A nanobody against a PTS EIIB domain from Helcococcus kunzii

The starting design is a 119-residue nanobody that sits against a helix and neighboring loops of its target, the PTS EIIB type-4 domain-containing protein of Helcococcus kunzii. All the structures described here are computer models, and the binding outcomes are predictions drawn from them rather than measurements.

Target sequence: MILLTRVDHRLLHGQVTFSWTNSLSADAILIASDNVVKNEMWKTALKLAKPSGVKLVIKSINDAIDNLTSGVTDKYRLIIITETIKDAKKLIDNVDSIKELNLGGAKKTQNSKQIGKSFYIDKEDEVTLEELINKGIEIDIRQLASESKKLVKNLL

Starting nanobody: QVQLVESGGGLVQAGGSLRLSCTASGRTDILYFMAWFRQAPGKEREFLATVILKTGKTYYMDSVKGRFTISRDKGKNTVYLQMDSLKPEDTAVYYCTARLPKSSDWAYWGQGTQVTVSS

Predicted structure:
Amino acid sequence: MILLTRVDHRLLHGQVTFSWTNSLSADAILIASDNVVKNEMWKTALKLAKPSGVKLVIKSINDAIDNLTSGVTDKYRLIIITETIKDAKKLIDNVDSIKELNLGGAKKTQNSKQIGKSFYIDKEDEVTLEELINKGIEIDIRQLASESKKLVKNLL
Amino acid sequence: QVQLVESGGGLVQAGGSLRLSCTASGRTDILYFMAWFRQAPGKEREFLATVILKTGKTYYMDSVKGRFTISRDKGKNTVYLQMDSLKPEDTAVYYCTARLPKSSDWAYWGQGTQVTVSS
């Protein structure tokens, strides 16, 4: 069961990760990233950062889609984390059960605008978010599970 | 529409082997995964293994990994479950099922085939 799909450029970090896994009673995290699978030092850091008692799986975007649709993840209480909105869109377009997206963290870039405390988007991101909203995906901004949802459709 | 038909179930002694078959007919071009589930008396259906029809890539639950092997007949709409080192705990009705691309629902189910493992 997919409990959360989250965009966070840091993927796993401290109290944020613990807040979500504890609040949702998650037993597994899937990190979907083409960049992480090629970076052994980043993989090691993520394995060290995982919450105790939670299974961590790191896959490329295409392998994550296959894993999520194969049935092997269906019994887990699963959190999915991607680096970027673009990566999240690839999952959403190819995994019908993903109906919601949480925006956690994205760094400032040239010509980006701030839509949350720690979340910046460029024009390509804005188009992608509008497409997802038009498909019926509910998109919110929250850093921690305890925060109130702020719906992105009201911020664009 | 798609129809799935299982065969190969039966009675086997503990430590024995069985091979289940599942043949798909109808609009089989729309299928992406075919998979095996089982249901023991008084228990929920349990996912066991799946195969991607196009590539033959397989996925297993830990409970059956190493004892059960899923495969497909390349170019045919048939999948198999080879079950080795059978235990009385493997006694169940075994179901074939299929998924469409992107789907999280198992859209089509066979009638099931009984496997009974005696001690």

Numbering runs sequentially along each chain, without an antibody scheme. The target presents a helical stretch from D63 to S70, followed by a loop bearing G71, V72, D74 and K75. The nanobody covers this surface with Y32 and F33 of CDR1, T50, I52, K57 and Y59 of CDR2, framework residues F47 and M61, and R99 and W106 of CDR3. Further CDR3 residues, K102 and S104, reach a second target segment, D93 to S97. Each variant is made from the best design so far, the incumbent, and compared with it. Replacements always refer to the nanobody.

1. I52D is predicted to bind far worse. In the starting design, this CDR2 isoleucine rests against target D66. An aspartate would bring one carboxylate up to another, so repulsion is a plausible cause, although the variant cannot be placed reliably on the target. The starting design remains the incumbent.

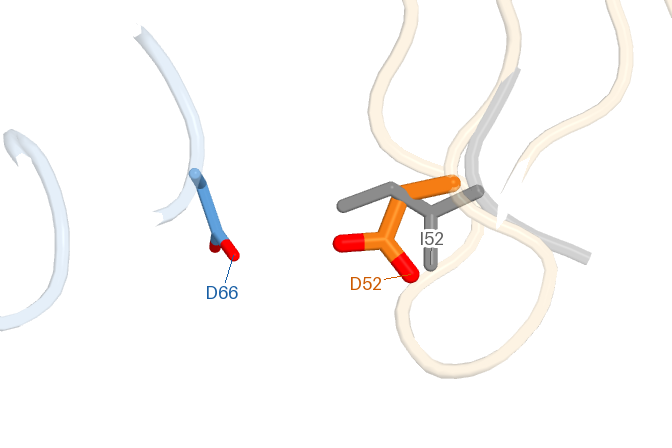
I52D near target D66, with the variant laid onto the earlier design's pose, the old side chain in gray, the new one in orange and the target in blue. In every panel, a dashed line is a polar contact in that particular model; the description keeps to bonds found in a majority of the models.

2. Y59L is strongly disfavored by the calculation. The CDR2 tyrosine lies across target D66, S70 and V72, and with leucine no dependable binding mode emerges. Leucine is still hydrophobic, but it probably cannot cover this partly polar surface as a broad ring with a hydroxyl does. Tyrosine stays.

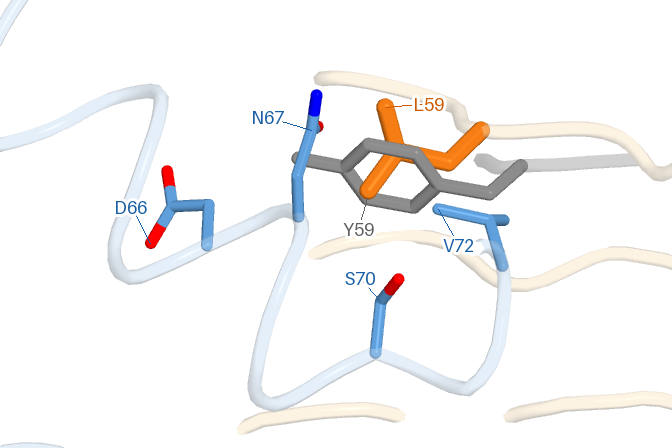
Y59L beside target D66, N67, S70 and V72.

3. I52D/S104T leaves predicted binding about the same. This time the nanobody's D52 can be located, and it does sit close to the like charge of target D66. In CDR3, the serine's hydrogen bond to target S97 gives way to a threonine that leans on S97 and makes a backbone hydrogen bond with target D96. Nanobody R99 also settles against target T69. Since I52D alone fares so poorly, the threonine appears to compensate for it, but the pair is not adopted.

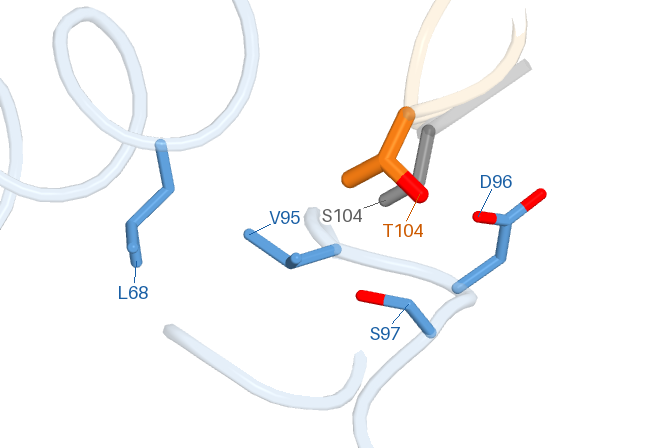
S104T with target L68, V95, D96 and S97.

4. K57G is predicted to weaken binding. The CDR2 lysine forms a salt bridge with target D63, which glycine cannot supply, and the variant's position on the target becomes uncertain. Losing the charge pair is the simplest explanation, though glycine may also loosen the loop. The lysine is kept.

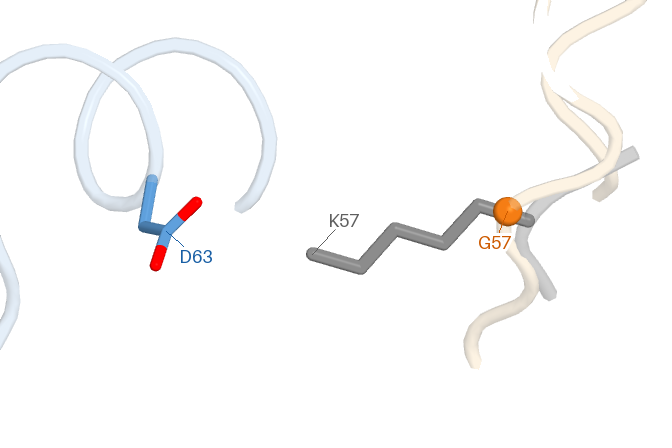
K57G next to target D63.

5. With K57R/S103N, the nanobody is predicted to bind much more weakly. Arginine could in principle preserve the salt bridge to target D63, and S103 in CDR3 only grazes target T69 and D96. Yet the variant finds no convincing fit. The original contacts do not explain so large a loss, and it cannot be assigned to either replacement. Neither is retained.

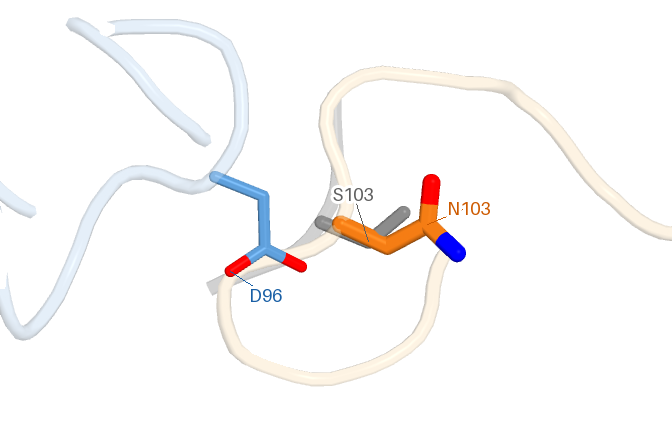
S103N near target D96.

6. F33G is predicted to weaken binding severely. The CDR1 phenylalanine lies over target T69 and S70, at the end of the helix. Glycine removes the whole side chain, presumably leaving a gap in the middle of the interface, and the complex no longer models reliably. The incumbent stands.

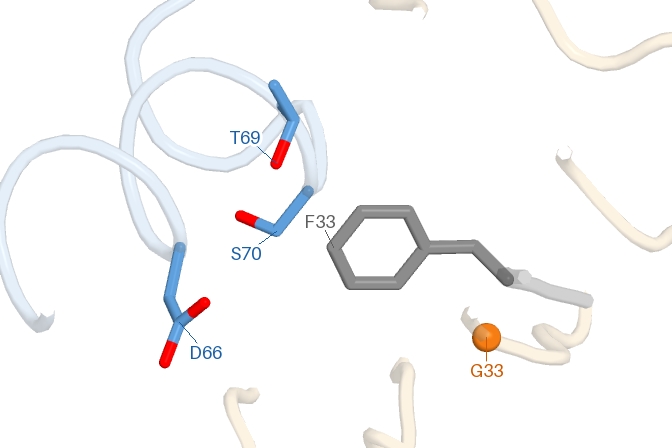
F33G facing target D66, T69 and S70.

7. S104T, now on its own, is favored by the calculation. Threonine keeps the serine's hydrogen bond to target S97 and adds close packing against that residue, while nanobody Y32 loses its hydrogen bond to target D66. The extra methyl group probably improves the fit against the target loop without sacrificing the hydroxyl. The result also suggests that D52 was a burden in variant 3. S104T becomes the incumbent.

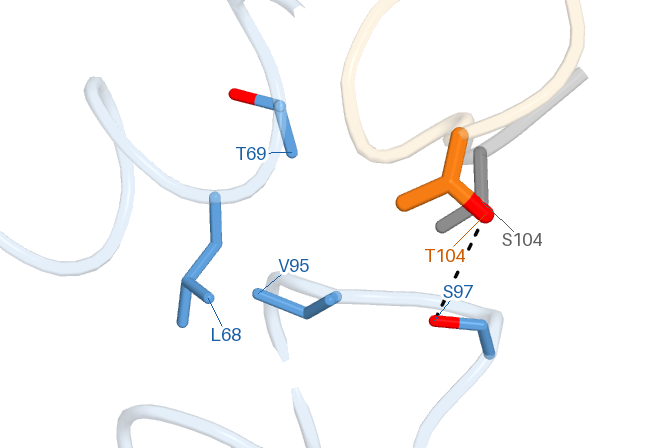
S104T with target L68, T69, V95 and S97.

8. F33W makes little difference to predicted binding. Tryptophan retains the phenylalanine's contacts with target T69 and S70, extends to D66, and hydrogen-bonds to T69, including its backbone. Nanobody K57 gains a salt bridge to target D66 as well. The site evidently accommodates a larger ring, but the contacts do not explain why this richer interface brings no gain. The replacement is set aside.

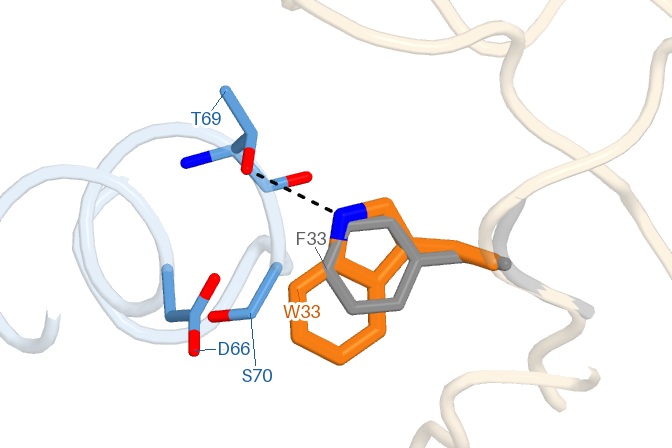
F33W against target D66, T69 and S70.

9. D105T is predicted to bind more tightly. Neither aspartate nor threonine at this CDR3 position makes lasting contact with the target. The change shows up next door, where nanobody T104 gains backbone and side-chain hydrogen bonding with target D96. Removing a negative charge may ease the approach to an acidic surface, or the loop may simply adopt a better shape. The incumbent is now S104T/D105T.

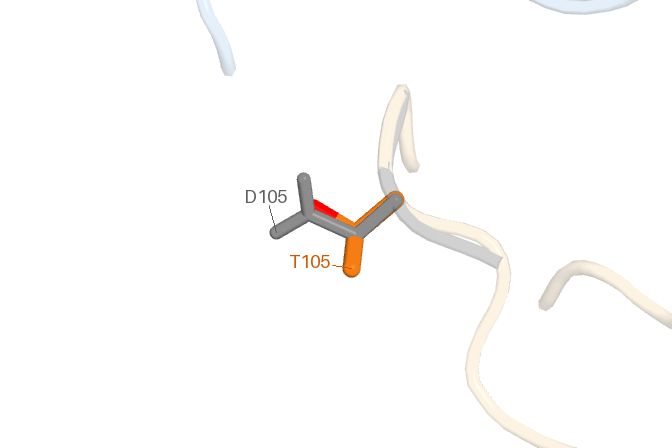
D105T, with no target residue close enough to be drawn.

10. F33I/K102Q is heavily disfavored by the calculation. Isoleucine in CDR1 still meets target T69 but gives up the ring's contact with S70. In CDR3, glutamine preserves the lysine's packing against target N94 and its main-chain hydrogen bond with D96, though without the positive charge. New hydrogen bonds, from nanobody Y32 to target D66 and T69 and from nanobody T50 to the backbone of target S70, do not rescue the variant. The lost ring, the lost charge or both could be responsible, and the pair is dropped.

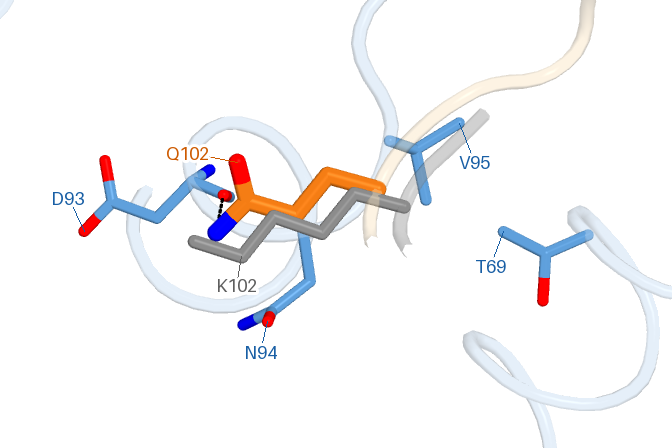
K102Q among target T69, D93, N94 and V95.

11. For F33N/Y59R, the prediction is much weaker binding. In the incumbent, F33 covers target T69 and S70, and Y59 covers target S70 and V72. The variant exchanges both rings for polar side chains and cannot be positioned with confidence. Stripping the aromatic cover from around target S70 is a likely cause, though the replacements cannot be judged separately. Both rings stay.

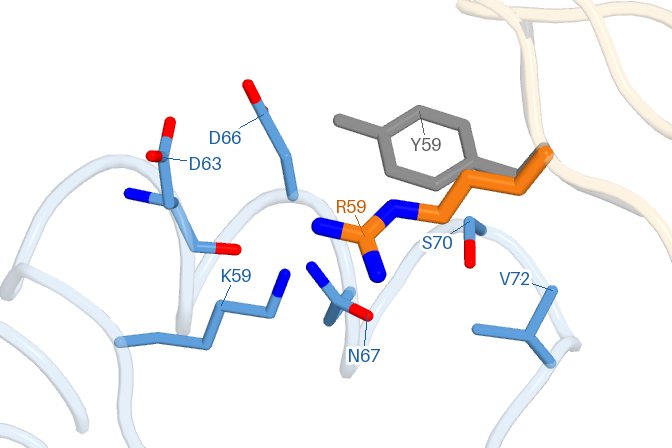
Y59R, with the variant laid onto the earlier design's pose, near target K59, D63, D66, N67, S70 and V72.

12. F33L/S103T is predicted to bind worse. Leucine only brushes target T69 and S70, where phenylalanine sits snugly. Threonine, by contrast, turns the serine's marginal contact into a hydrogen bond with target D96. Elsewhere, nanobody Y32 hydrogen-bonds to target T69, nanobody T50 bonds to the backbone of target S70, and nanobody K57 pairs with target D66. These polar additions seem not to make up for the thinner packing, although neither replacement is isolated here. The incumbent is unchanged.

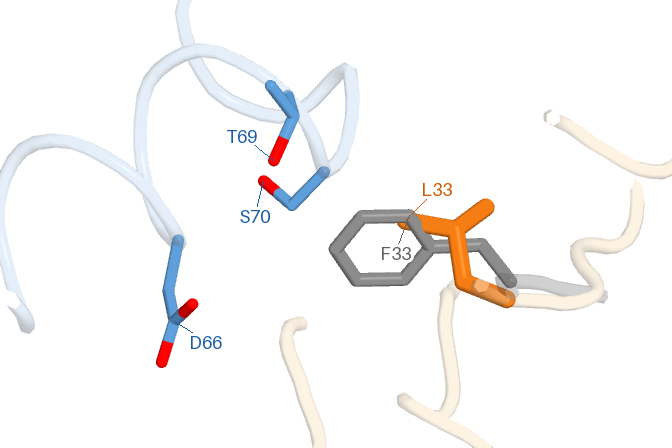
F33L beside target D66, T69 and S70.

13. T55S is essentially neutral in the calculation. This CDR2 position has no persistent contact with the target as either threonine or serine, so removing a methyl group probably has little to disturb. Threonine is retained.

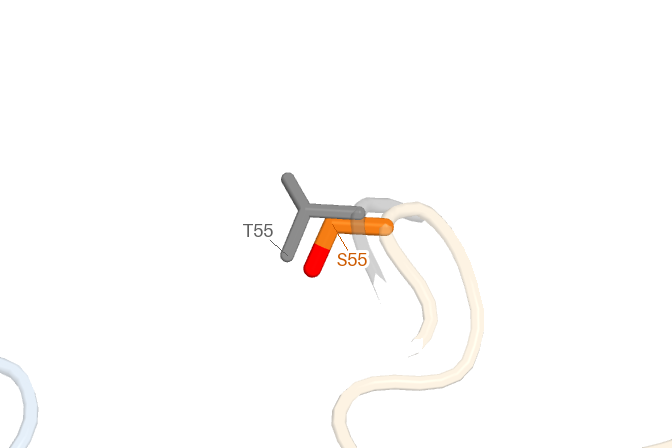
T55S, with no target residue near enough to be shown.

14. F33M/R99K is predicted to bind far more weakly. Besides the F33 ring over target T69 and S70, this variant loses the CDR3 arginine that hydrogen-bonds to the backbone of target T69 and forms a salt bridge with target D74. Lysine keeps the charge but lacks the broad guanidinium group suited to serving both partners, and methionine offers no flat face. No trustworthy pose results, and either change could be the cause. Neither goes forward.

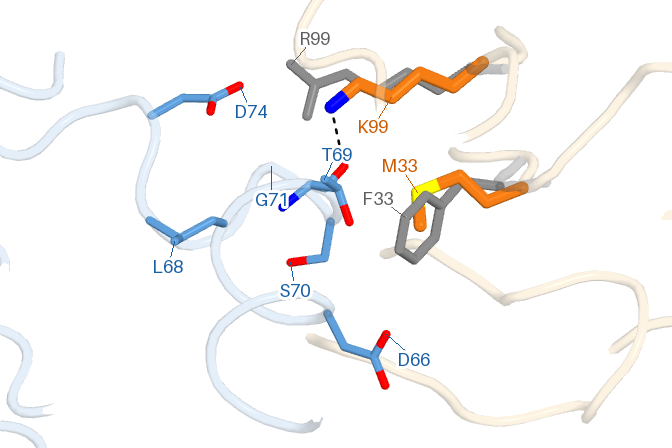
R99K and F33M with target D66, L68, T69, S70, G71 and D74.

15. F33W/I52L is predicted to strengthen binding. As in variant 8, tryptophan widens the ring's coverage from target T69 and S70 to D66 and hydrogen-bonds to T69, backbone included. Position 52, whose isoleucine by now only skims target D66, has no regular contact as leucine. Around them, nanobody T50 hydrogen-bonds to the backbone of target S70, nanobody K57 gains a salt bridge to target D66, and nanobody Y59 hydrogen-bonds to target N67. Leucine may give the larger ring room to settle. However, I52L is never tested alone, and the neutral F33W result came before D105T, so the credit belongs to the combination. Both replacements join the incumbent.

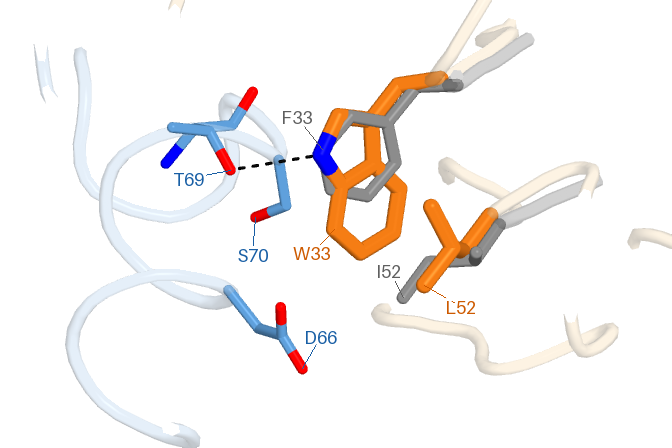
F33W and I52L near target D66, T69 and S70.

16. The calculation strongly disfavors Y59I/R99Y. The incumbent's Y59 now spans target D66, N67, S70 and V72 and hydrogen-bonds to N67, while its R99 holds the target's T69 backbone and D74. Isoleucine cannot make the tyrosine's hydrogen bond, and tyrosine cannot make the arginine's salt bridge. The variant has no well-defined placement, which fits the earlier losses involving these positions without separating their effects. It is discarded.

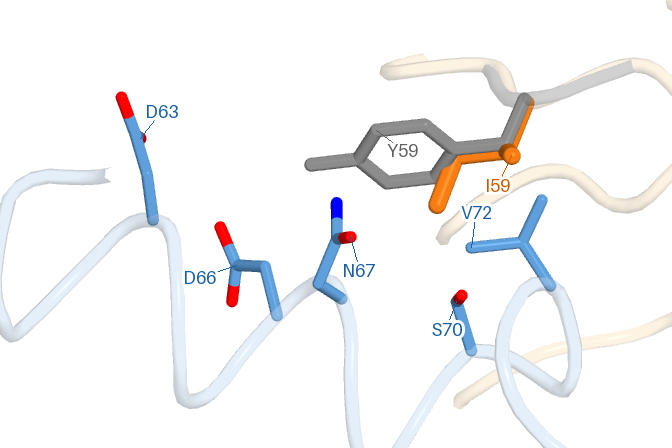
Y59I, with the variant laid onto the earlier design's pose, beside target D63, D66, N67, S70 and V72.

17. K102F is predicted to bind more weakly. Phenylalanine maintains this CDR3 position's contact with target N94 and the main-chain hydrogen bond with D96, but it loses the hydrogen bond that lysine makes in this incumbent to the backbone of target D93. A flexible, positively charged side chain probably suits the neighborhood of target D93 and D96 better than a nonpolar ring. Lysine remains.

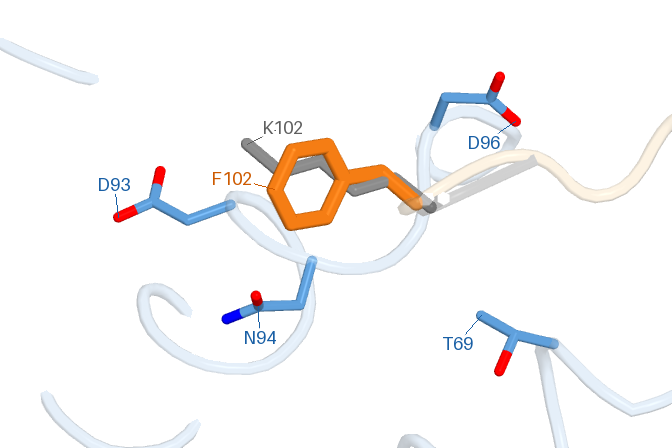
K102F with target T69, D93, N94 and D96.

18. T104L has no appreciable effect on predicted binding. Leucine gives up the threonine's hydrogen bonds to target D96 and S97 and instead nestles against target T69, V95 and S97, while nanobody K102 gains contact with target D96. Nonpolar packing apparently substitutes for the polar interactions, so a hydroxyl is not essential here. With no gain, threonine stays.

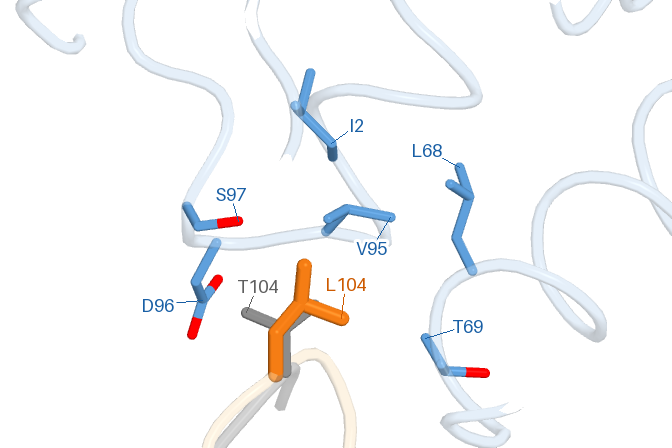
T104L among target I2, L68, T69, V95, D96 and S97.

The best design overall is variant 15, which carries F33W/I52L/S104T/D105T. It is predicted to bind far better than the starting nanobody, and its interface is modeled with confidence.

Final nanobody: QVQLVESGGGLVQAGGSLRLSCTASGRTDILYWMAWFRQAPGKEREFLATVLLKTGKTYYMDSVKGRFTISRDKGKNTVYLQMDSLKPEDTAVYYCTARLPKSTTWAYWGQGTQVTVSS

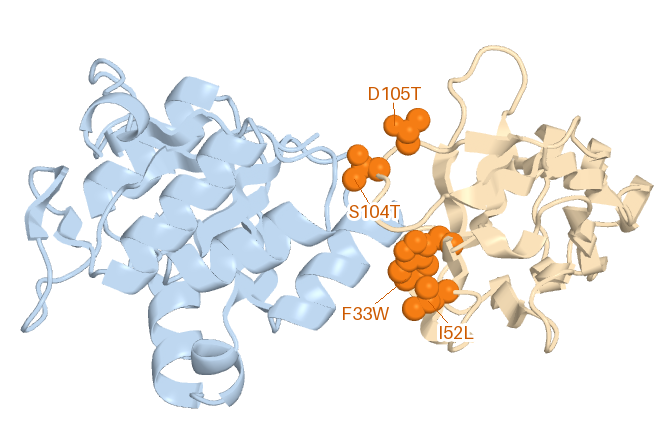
The whole final complex, with the target in pale blue, the nanobody in pale orange and the side chains that differ from the start as orange spheres.

The predictions favor a binder that covers the end of the target helix with aromatic rings and meets the surrounding aspartates with positive charges. Nanobody position 33 does best with phenylalanine or tryptophan over target T69 and S70, the tryptophan being paired with L52 in the best design. Position 59 favors tyrosine, lying across the target from D66 to V72. Every variant lacking either ring is predicted to bind worse, though many carry a second replacement. Nanobody F47, T50, M61 and W106 complete this surface but are never varied.

Around that center, the calculation favors keeping nanobody K57 for target D63 and D66, R99 for target D74 and the T69 backbone, and K102 for the target segment from D93 to D96. The evidence for R99 comes only from paired replacements. Position 104 prefers threonine to serine and accepts leucine about equally, suggesting that it benefits from some nonpolar bulk against the target loop. The things to avoid are removing the rings, giving up these basic side chains, and placing aspartate at position 52 or 105, even though the latter makes no steady contact with the target.